# Editing a minibinder against an ArsR/SmtB family transcription factor

The target is an ArsR/SmtB family transcription factor from Corynebacterium.

Target sequence: MNADTKKQALSAELVDATVQTLGLLANETRLRLLWELRGRELTVNDLAERVDKPGPAVSQHLAKLRLAGLVESRREAQFIFYRNVNEHVERLVTDAVYNAEHLLYPEPAHHKYTGGQQ

Starting binder sequence: SQEEMLALEEALLEAEEAYQVLKRKYSVSLQEGLDFLDEVAEEIERRGIEEIRGKTALLEEMLPEFTRRAIAEYRRRQGQ

Here is the predicted structure of the unmutated complex.
Amino acid sequence: MNADTKKQALSAELVDATVQTLGLLANETRLRLLWELRGRELTVNDLAERVDKPGPAVSQHLAKLRLAGLVESRREAQFIFYRNVNEHVERLVTDAVYNAEHLLYPEPAHHKYTGGQQ
Amino acid sequence: SQEEMLALEEALLEAEEAYQVLKRKYSVSLQEGLDFLDEVAEEIERRGIEEIRGKTALLEEMLPEFTRRAIAEYRRRQGQ
């Protein structure tokens, strides 16, 4: 393998896994859930309040995120707490949001914050 | 209620654990697992969370068919 020429070519298996991961993020509720789990553990009820969705819907999305390996959970007494699996998941989400912010506000100082000056 | 939310979460966790077993045995895909979670969630919605808690066995009803589908698909990929 010529690593410098191929730049670590992506296998079909890795491409498929990456596309599946991105597909899980391509949902408003799941994106918001991962965003809220930055640096913290939360229950379904906590998350439901934060994303303004019914608890059952949040549970279903969390189950999908857990199945895909993006969140994990732990049982403590009568509660289940959810967290992002690792810093890679957290960075993936924040980078996607930051990129979108750039697309919406090409002049970060002029449109949103510093023109605000506002 | 909190009890209803816990019952829903436990049912979904049980479905996930069952998927992981079948994934190891029959190479069930992530999409097939996601579809199964949808089926479980739809059945819970149709029956109501309280009904499921009282029966304690929704997954015992749904898992045989999912398992049969997983085995059939595995055999199809093996050319059988």

All structures and binding outcomes here are computed predictions, and none comes from an assay.

## Design 1: p.Met62Lys

The edit p.Met62Lys is expected to hurt, so the starting binder remains the baseline. Neither side chain at this helix 3 position makes steady contact with the target, so the contacts don't explain the result. A charge here might disturb the binder's own packing.

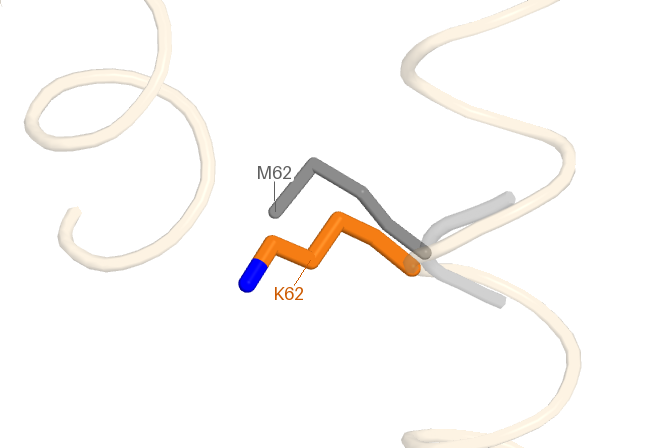
The p.Met62Lys site, with the old side chain gray, the new one orange, and no target residue (blue in other close-ups) near enough to draw. Here and below, any dashes link polar atoms that lie close in one sampled model; the description keeps to bonds found in a majority of the models.

## Design 2: p.Leu6Ile

With p.Leu6Ile, no change is expected, and the baseline stays. In helix 1, leucine only grazes the target's Arg75, while isoleucine rests against its Gln78. Rearranging the same hydrophobic bulk seems to matter little.

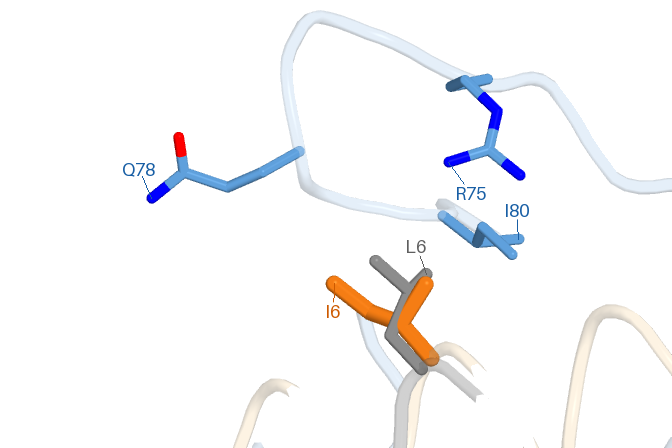
The edit p.Leu6Ile beside target Arg75, Gln78 and Ile80.

## Design 3: p.Asp38Ala

Making p.Asp38Ala is expected to hurt, and the edit is dropped. Aspartate in helix 2 forms a salt bridge with the target's Lys64, whereas alanine has no lasting target contact. The likely cost is that this lysine loses a polar partner.

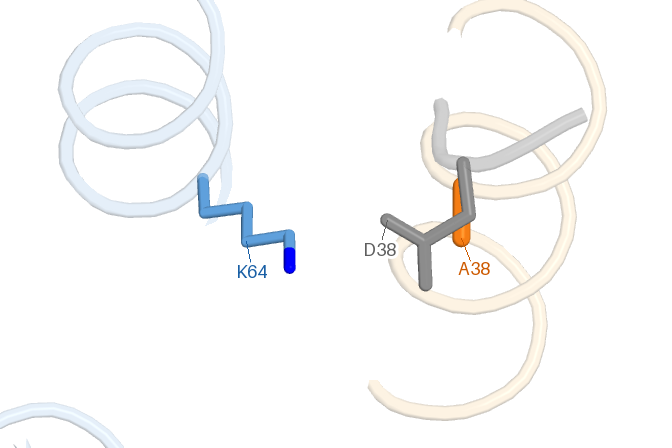
The edit p.Asp38Ala near target Lys64.

## Design 4: p.Leu30Val

The edit p.Leu30Val is expected to make no real difference and is not kept. Leucine in helix 2 lies against the target's Gln20, Leu67 and Ala68. The shorter valine loses Leu67 but holds the other two, which apparently suffices.

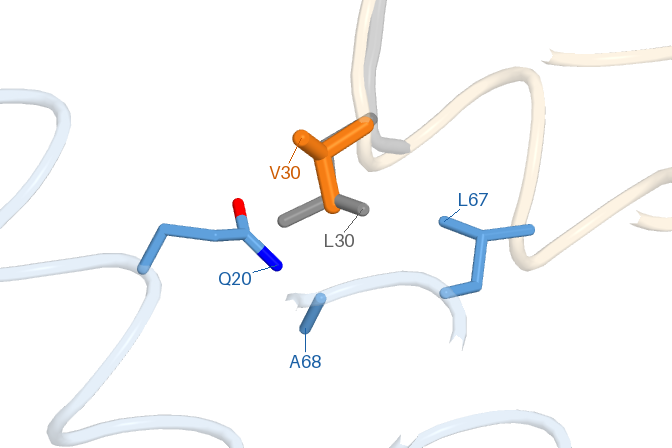
The edit p.Leu30Val with target Gln20, Leu67 and Ala68.

## Design 5: p.Leu34Val

Predicted binding holds level with p.Leu34Val, so leucine stays. One turn further along helix 2, leucine touches the target's Lys64 and Leu67, and valine reaches only Lys64. Other binder residues also cover Leu67, which may cushion the loss.

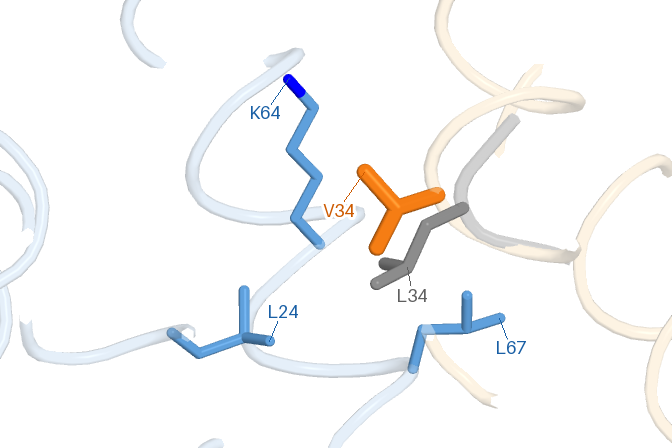
The edit p.Leu34Val among target Leu24, Lys64 and Leu67.

## Design 6: p.Glu16Gly

The edit p.Glu16Gly is expected to help, and this design becomes the baseline. Glutamate in helix 1 lies against the target's Arg66 and Leu67 and forms a salt bridge with Arg66. Glycine merely brushes Leu67, but the binder's Glu17 now pairs with Arg66.

Glycine usually destabilizes a helix, so the benefit presumably comes from the interface. Glu17 may be a better placed partner for the arginine, or removing a charged side chain beside hydrophobic Leu67 may ease the fit.

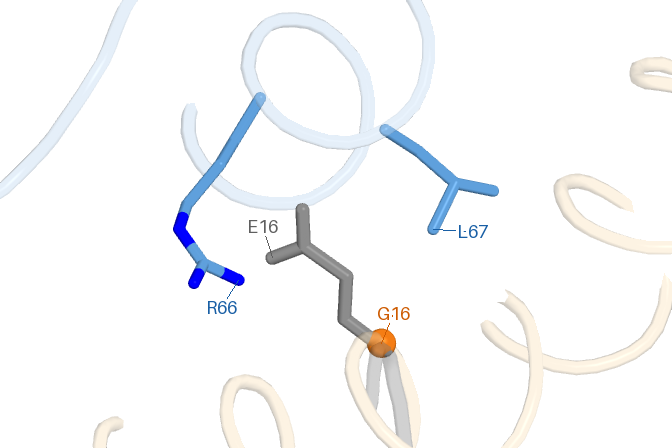
The edit p.Glu16Gly facing target Arg66 and Leu67.

## Design 7: p.Leu6Trp

Expect a neutral result from p.Leu6Trp, which is not carried forward. In the current baseline, binder Leu6 sits against the target's Ile80, while tryptophan only skims its Phe79. Binder Glu9 gains packing with target Tyr82, and binder Met5 loses target Pro56. The large ring appears to find no snug pocket.

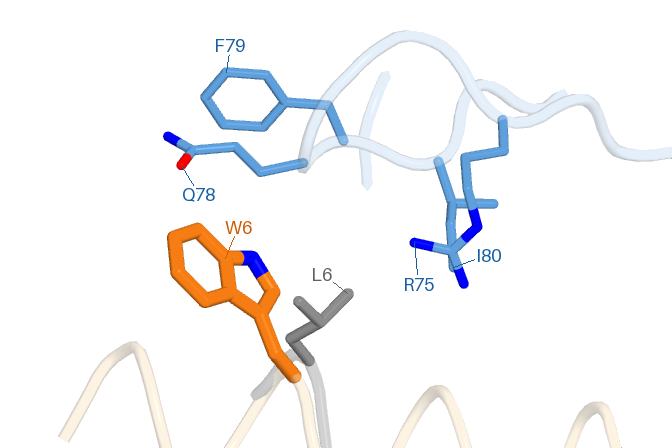
The edit p.Leu6Trp near target Arg75, Gln78, Phe79 and Ile80.

## Design 8: p.Glu10Gln

No shift in binding is expected from p.Glu10Gln, and the baseline stands. The salt bridge from this helix 1 position to the target's Arg75 becomes a hydrogen bond, and binder Glu9 gains packing against target Tyr82. The negative charge looks dispensable.

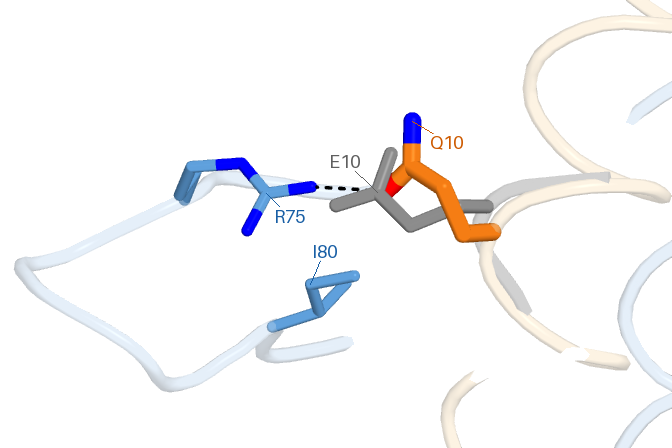
The edit p.Glu10Gln beside target Arg75 and Ile80.

## Design 9: p.Gln20Arg

The edit p.Gln20Arg is expected neither to help nor to hurt, so it is left out. The binder's Gln20, in helix 1, has only a glancing contact with target Leu67. Arginine lies against target Arg66 and hydrogen bonds to its backbone, but repulsion between the two positive charges may cancel that gain.

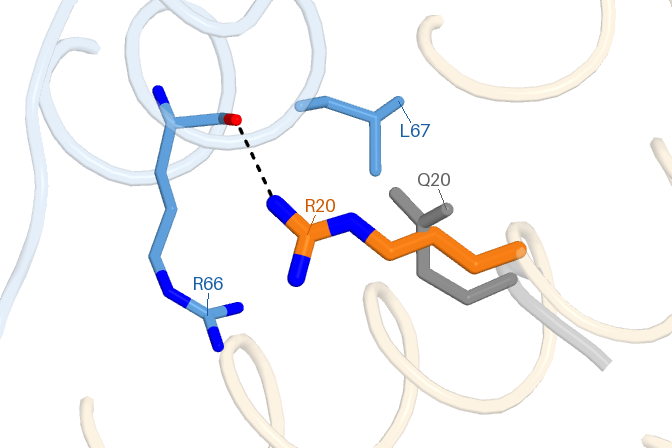
The binder edit p.Gln20Arg with target Arg66 and Leu67.

## Design 10: p.Glu10Leu

For p.Glu10Leu, the expected effect is negligible, and glutamate stays. Leucine gives up the salt bridge to target Arg75 for hydrophobic contact with target Ile80. Binder Gln2 gains a hydrogen bond to the backbone of target Gln78 and contact with target Phe79, while binder Leu6 meets target Gln78. More contacts need not mean better predicted binding.

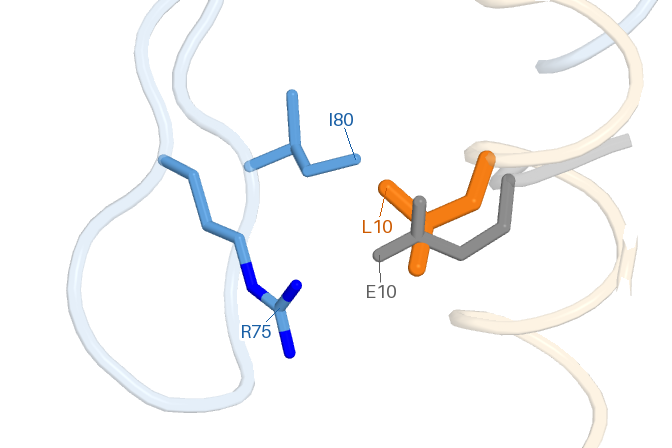
The edit p.Glu10Leu next to target Arg75 and Ile80.

## Design 11: p.Glu10Tyr

With p.Glu10Tyr, binding is expected to stay about the same, and the baseline is retained. Tyrosine replaces the salt bridge with packing against the target's Arg75 and Ile80. An aromatic ring can suit both arginine and aliphatic neighbors, but brings no evident advantage here.

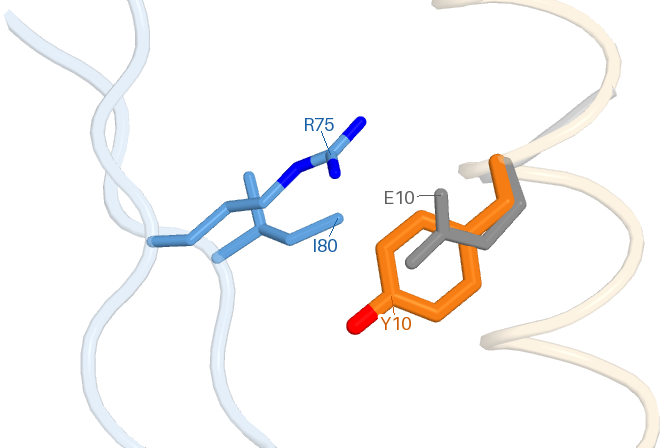
The edit p.Glu10Tyr alongside target Arg75 and Ile80.

## Design 12: p.Glu10Arg

The charge reversal p.Glu10Arg is expected to be neutral and is not adopted. A positive charge now sits near the target's Arg75 in place of the salt bridge, and binder Glu9 gains packing with target Tyr82. Since amide, aliphatic, aromatic and basic side chains all match glutamate, position 10 probably contributes little.

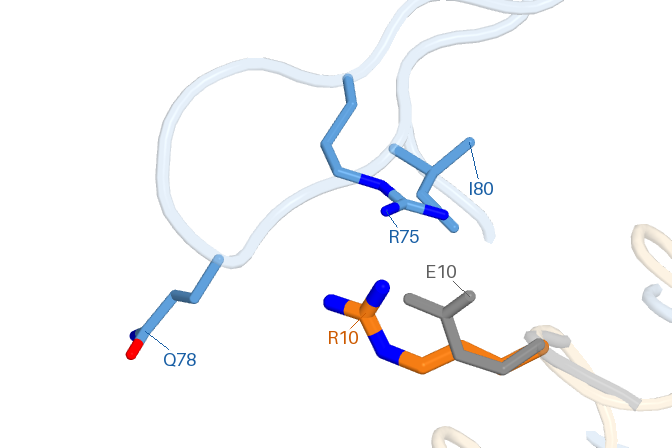
The edit p.Glu10Arg near target Arg75, Gln78 and Ile80.

## Design 13: p.Asp38Asn

Little change is expected with p.Asp38Asn, so aspartate remains. Asparagine hydrogen bonds to the target's Lys64 in place of the salt bridge, and binder Glu9 again gains packing with target Tyr82. Read beside the alanine result on the earlier baseline, this suggests Lys64 needs a polar partner, though not necessarily a charged one.

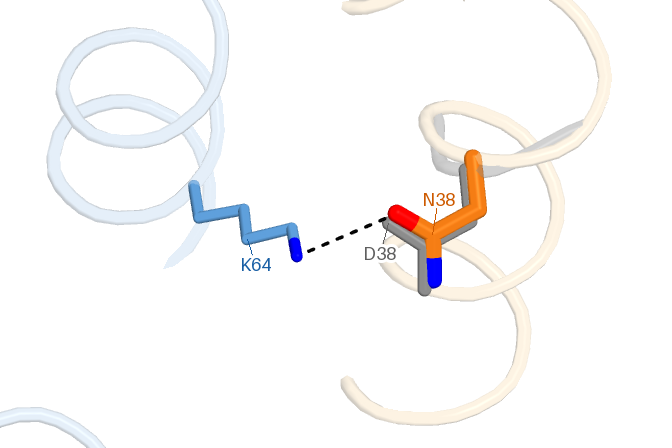
The edit p.Asp38Asn facing target Lys64.

## Design 14: p.Ala41Leu

The edit p.Ala41Leu is expected to leave binding much as it is, and is set aside. Both side chains at this helix 2 position touch the target's Gln60, but with leucine present, binder Leu12 loses its own Gln60 contact. The added bulk may simply displace a neighbor.

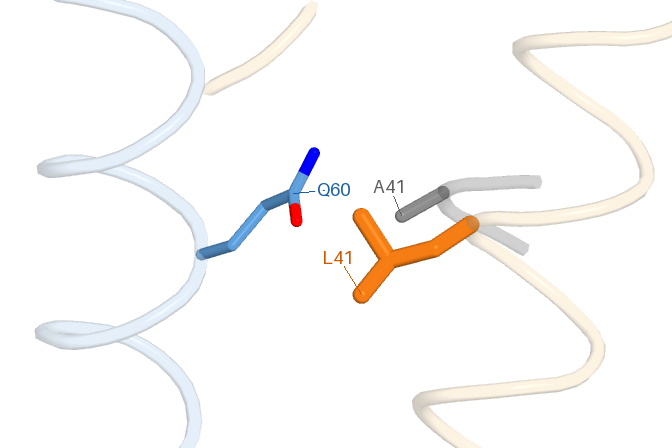
The edit p.Ala41Leu beside target Gln60.

## Design 15: p.Leu12Phe

Introducing p.Leu12Phe is expected to help, giving a new baseline that also retains Gly16. In helix 1, phenylalanine meets the same target residues as leucine: Ser59, Gln60 and Ala63. Binder Asp38 also gains a hydrogen bond to target Gln60.

Serine and alanine are small, so the broad ring plausibly fills the space over this target helix more completely. The new hydrogen bond may contribute too.

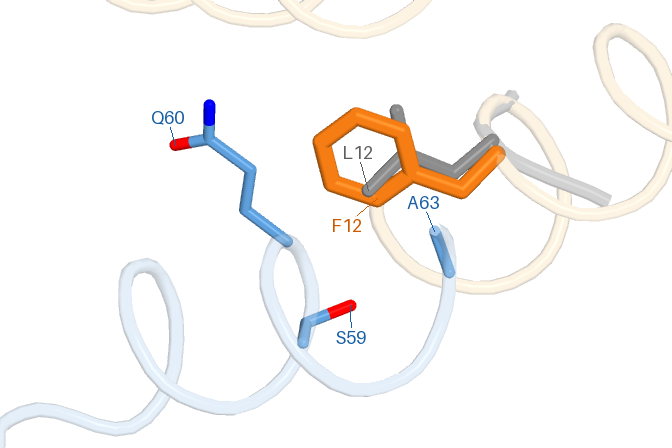
The edit p.Leu12Phe against target Ser59, Gln60 and Ala63.

## Design 16: p.Ser27Gly

No effect is expected from p.Ser27Gly, and the baseline is unchanged. Neither residue in this binder loop has a steady target contact, and loops often accommodate glycine's flexibility.

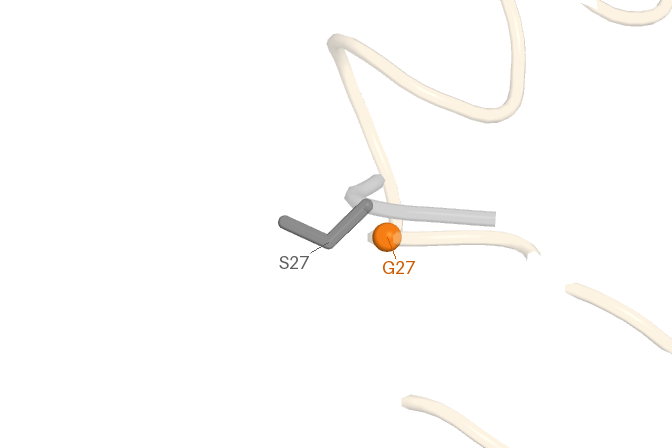
The p.Ser27Gly site, with no target residue close enough to draw.

## Design 17: p.Lys55Gln

Predicted binding is about even after p.Lys55Gln, so lysine is kept. This helix 3 position has no lasting target contact before or after, which probably makes a swap between long polar side chains easy to absorb.

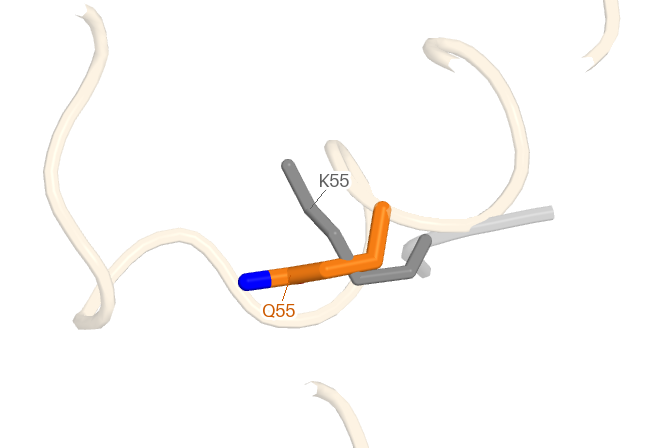
The p.Lys55Gln site, too far from the target for any of its residues to appear.

## What the predictions favor against this target

The best design is Design 15, carrying p.Leu12Phe + p.Glu16Gly. It is expected to bind far better than the starting binder, and its interface is predicted with confidence.

Final binder sequence: SQEEMLALEEAFLEAGEAYQVLKRKYSVSLQEGLDFLDEVAEEIERRGIEEIRGKTALLEEMLPEFTRRAIAEYRRRQGQ

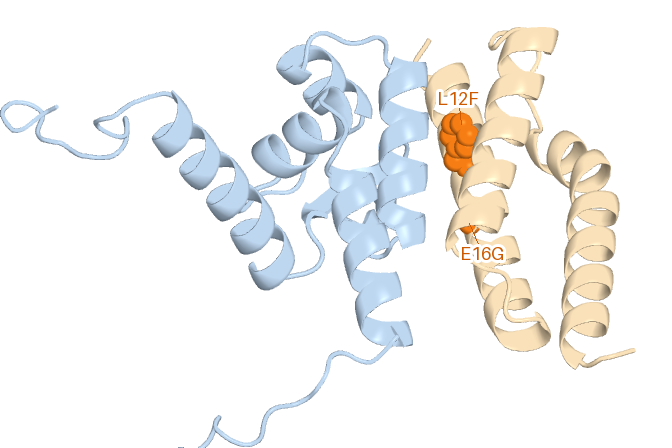
The final complex, with the target pale blue, the binder pale orange and the changed residues as orange spheres.

Binder helices 1 and 2 carry the interface. The predictions favor phenylalanine over leucine at binder position 12, covering target Ser59, Gln60 and Ala63. They favor glycine over glutamate at 16, with binder Glu17 pairing with target Arg66. At binder position 38, they favor a polar partner for target Lys64, either aspartate or asparagine.

Binder Tyr19, Leu30, Leu34 and Leu37 give target Leu67 hydrophobic cover, and valine is tolerated singly at 30 or 34. In helix 1, Gln2 hydrogen bonds to target Asn45 and the Gln78 backbone, Met5 and Leu8 meet target Pro56, Glu9 hydrogen bonds to target Tyr82, and Leu13 touches target Arg66 and Ile80. Of these residues, only Leu30 and Leu34 are edited, so the others' needs remain untested.

Binder position 10 accepts every side chain tried, and extra bulk at 6 or 41, or arginine at 20, brings no predicted gain. The predictions argue against alanine at 38, which removes a partner of target Lys64, and against lysine at 62, even though it makes no steady contact with the target.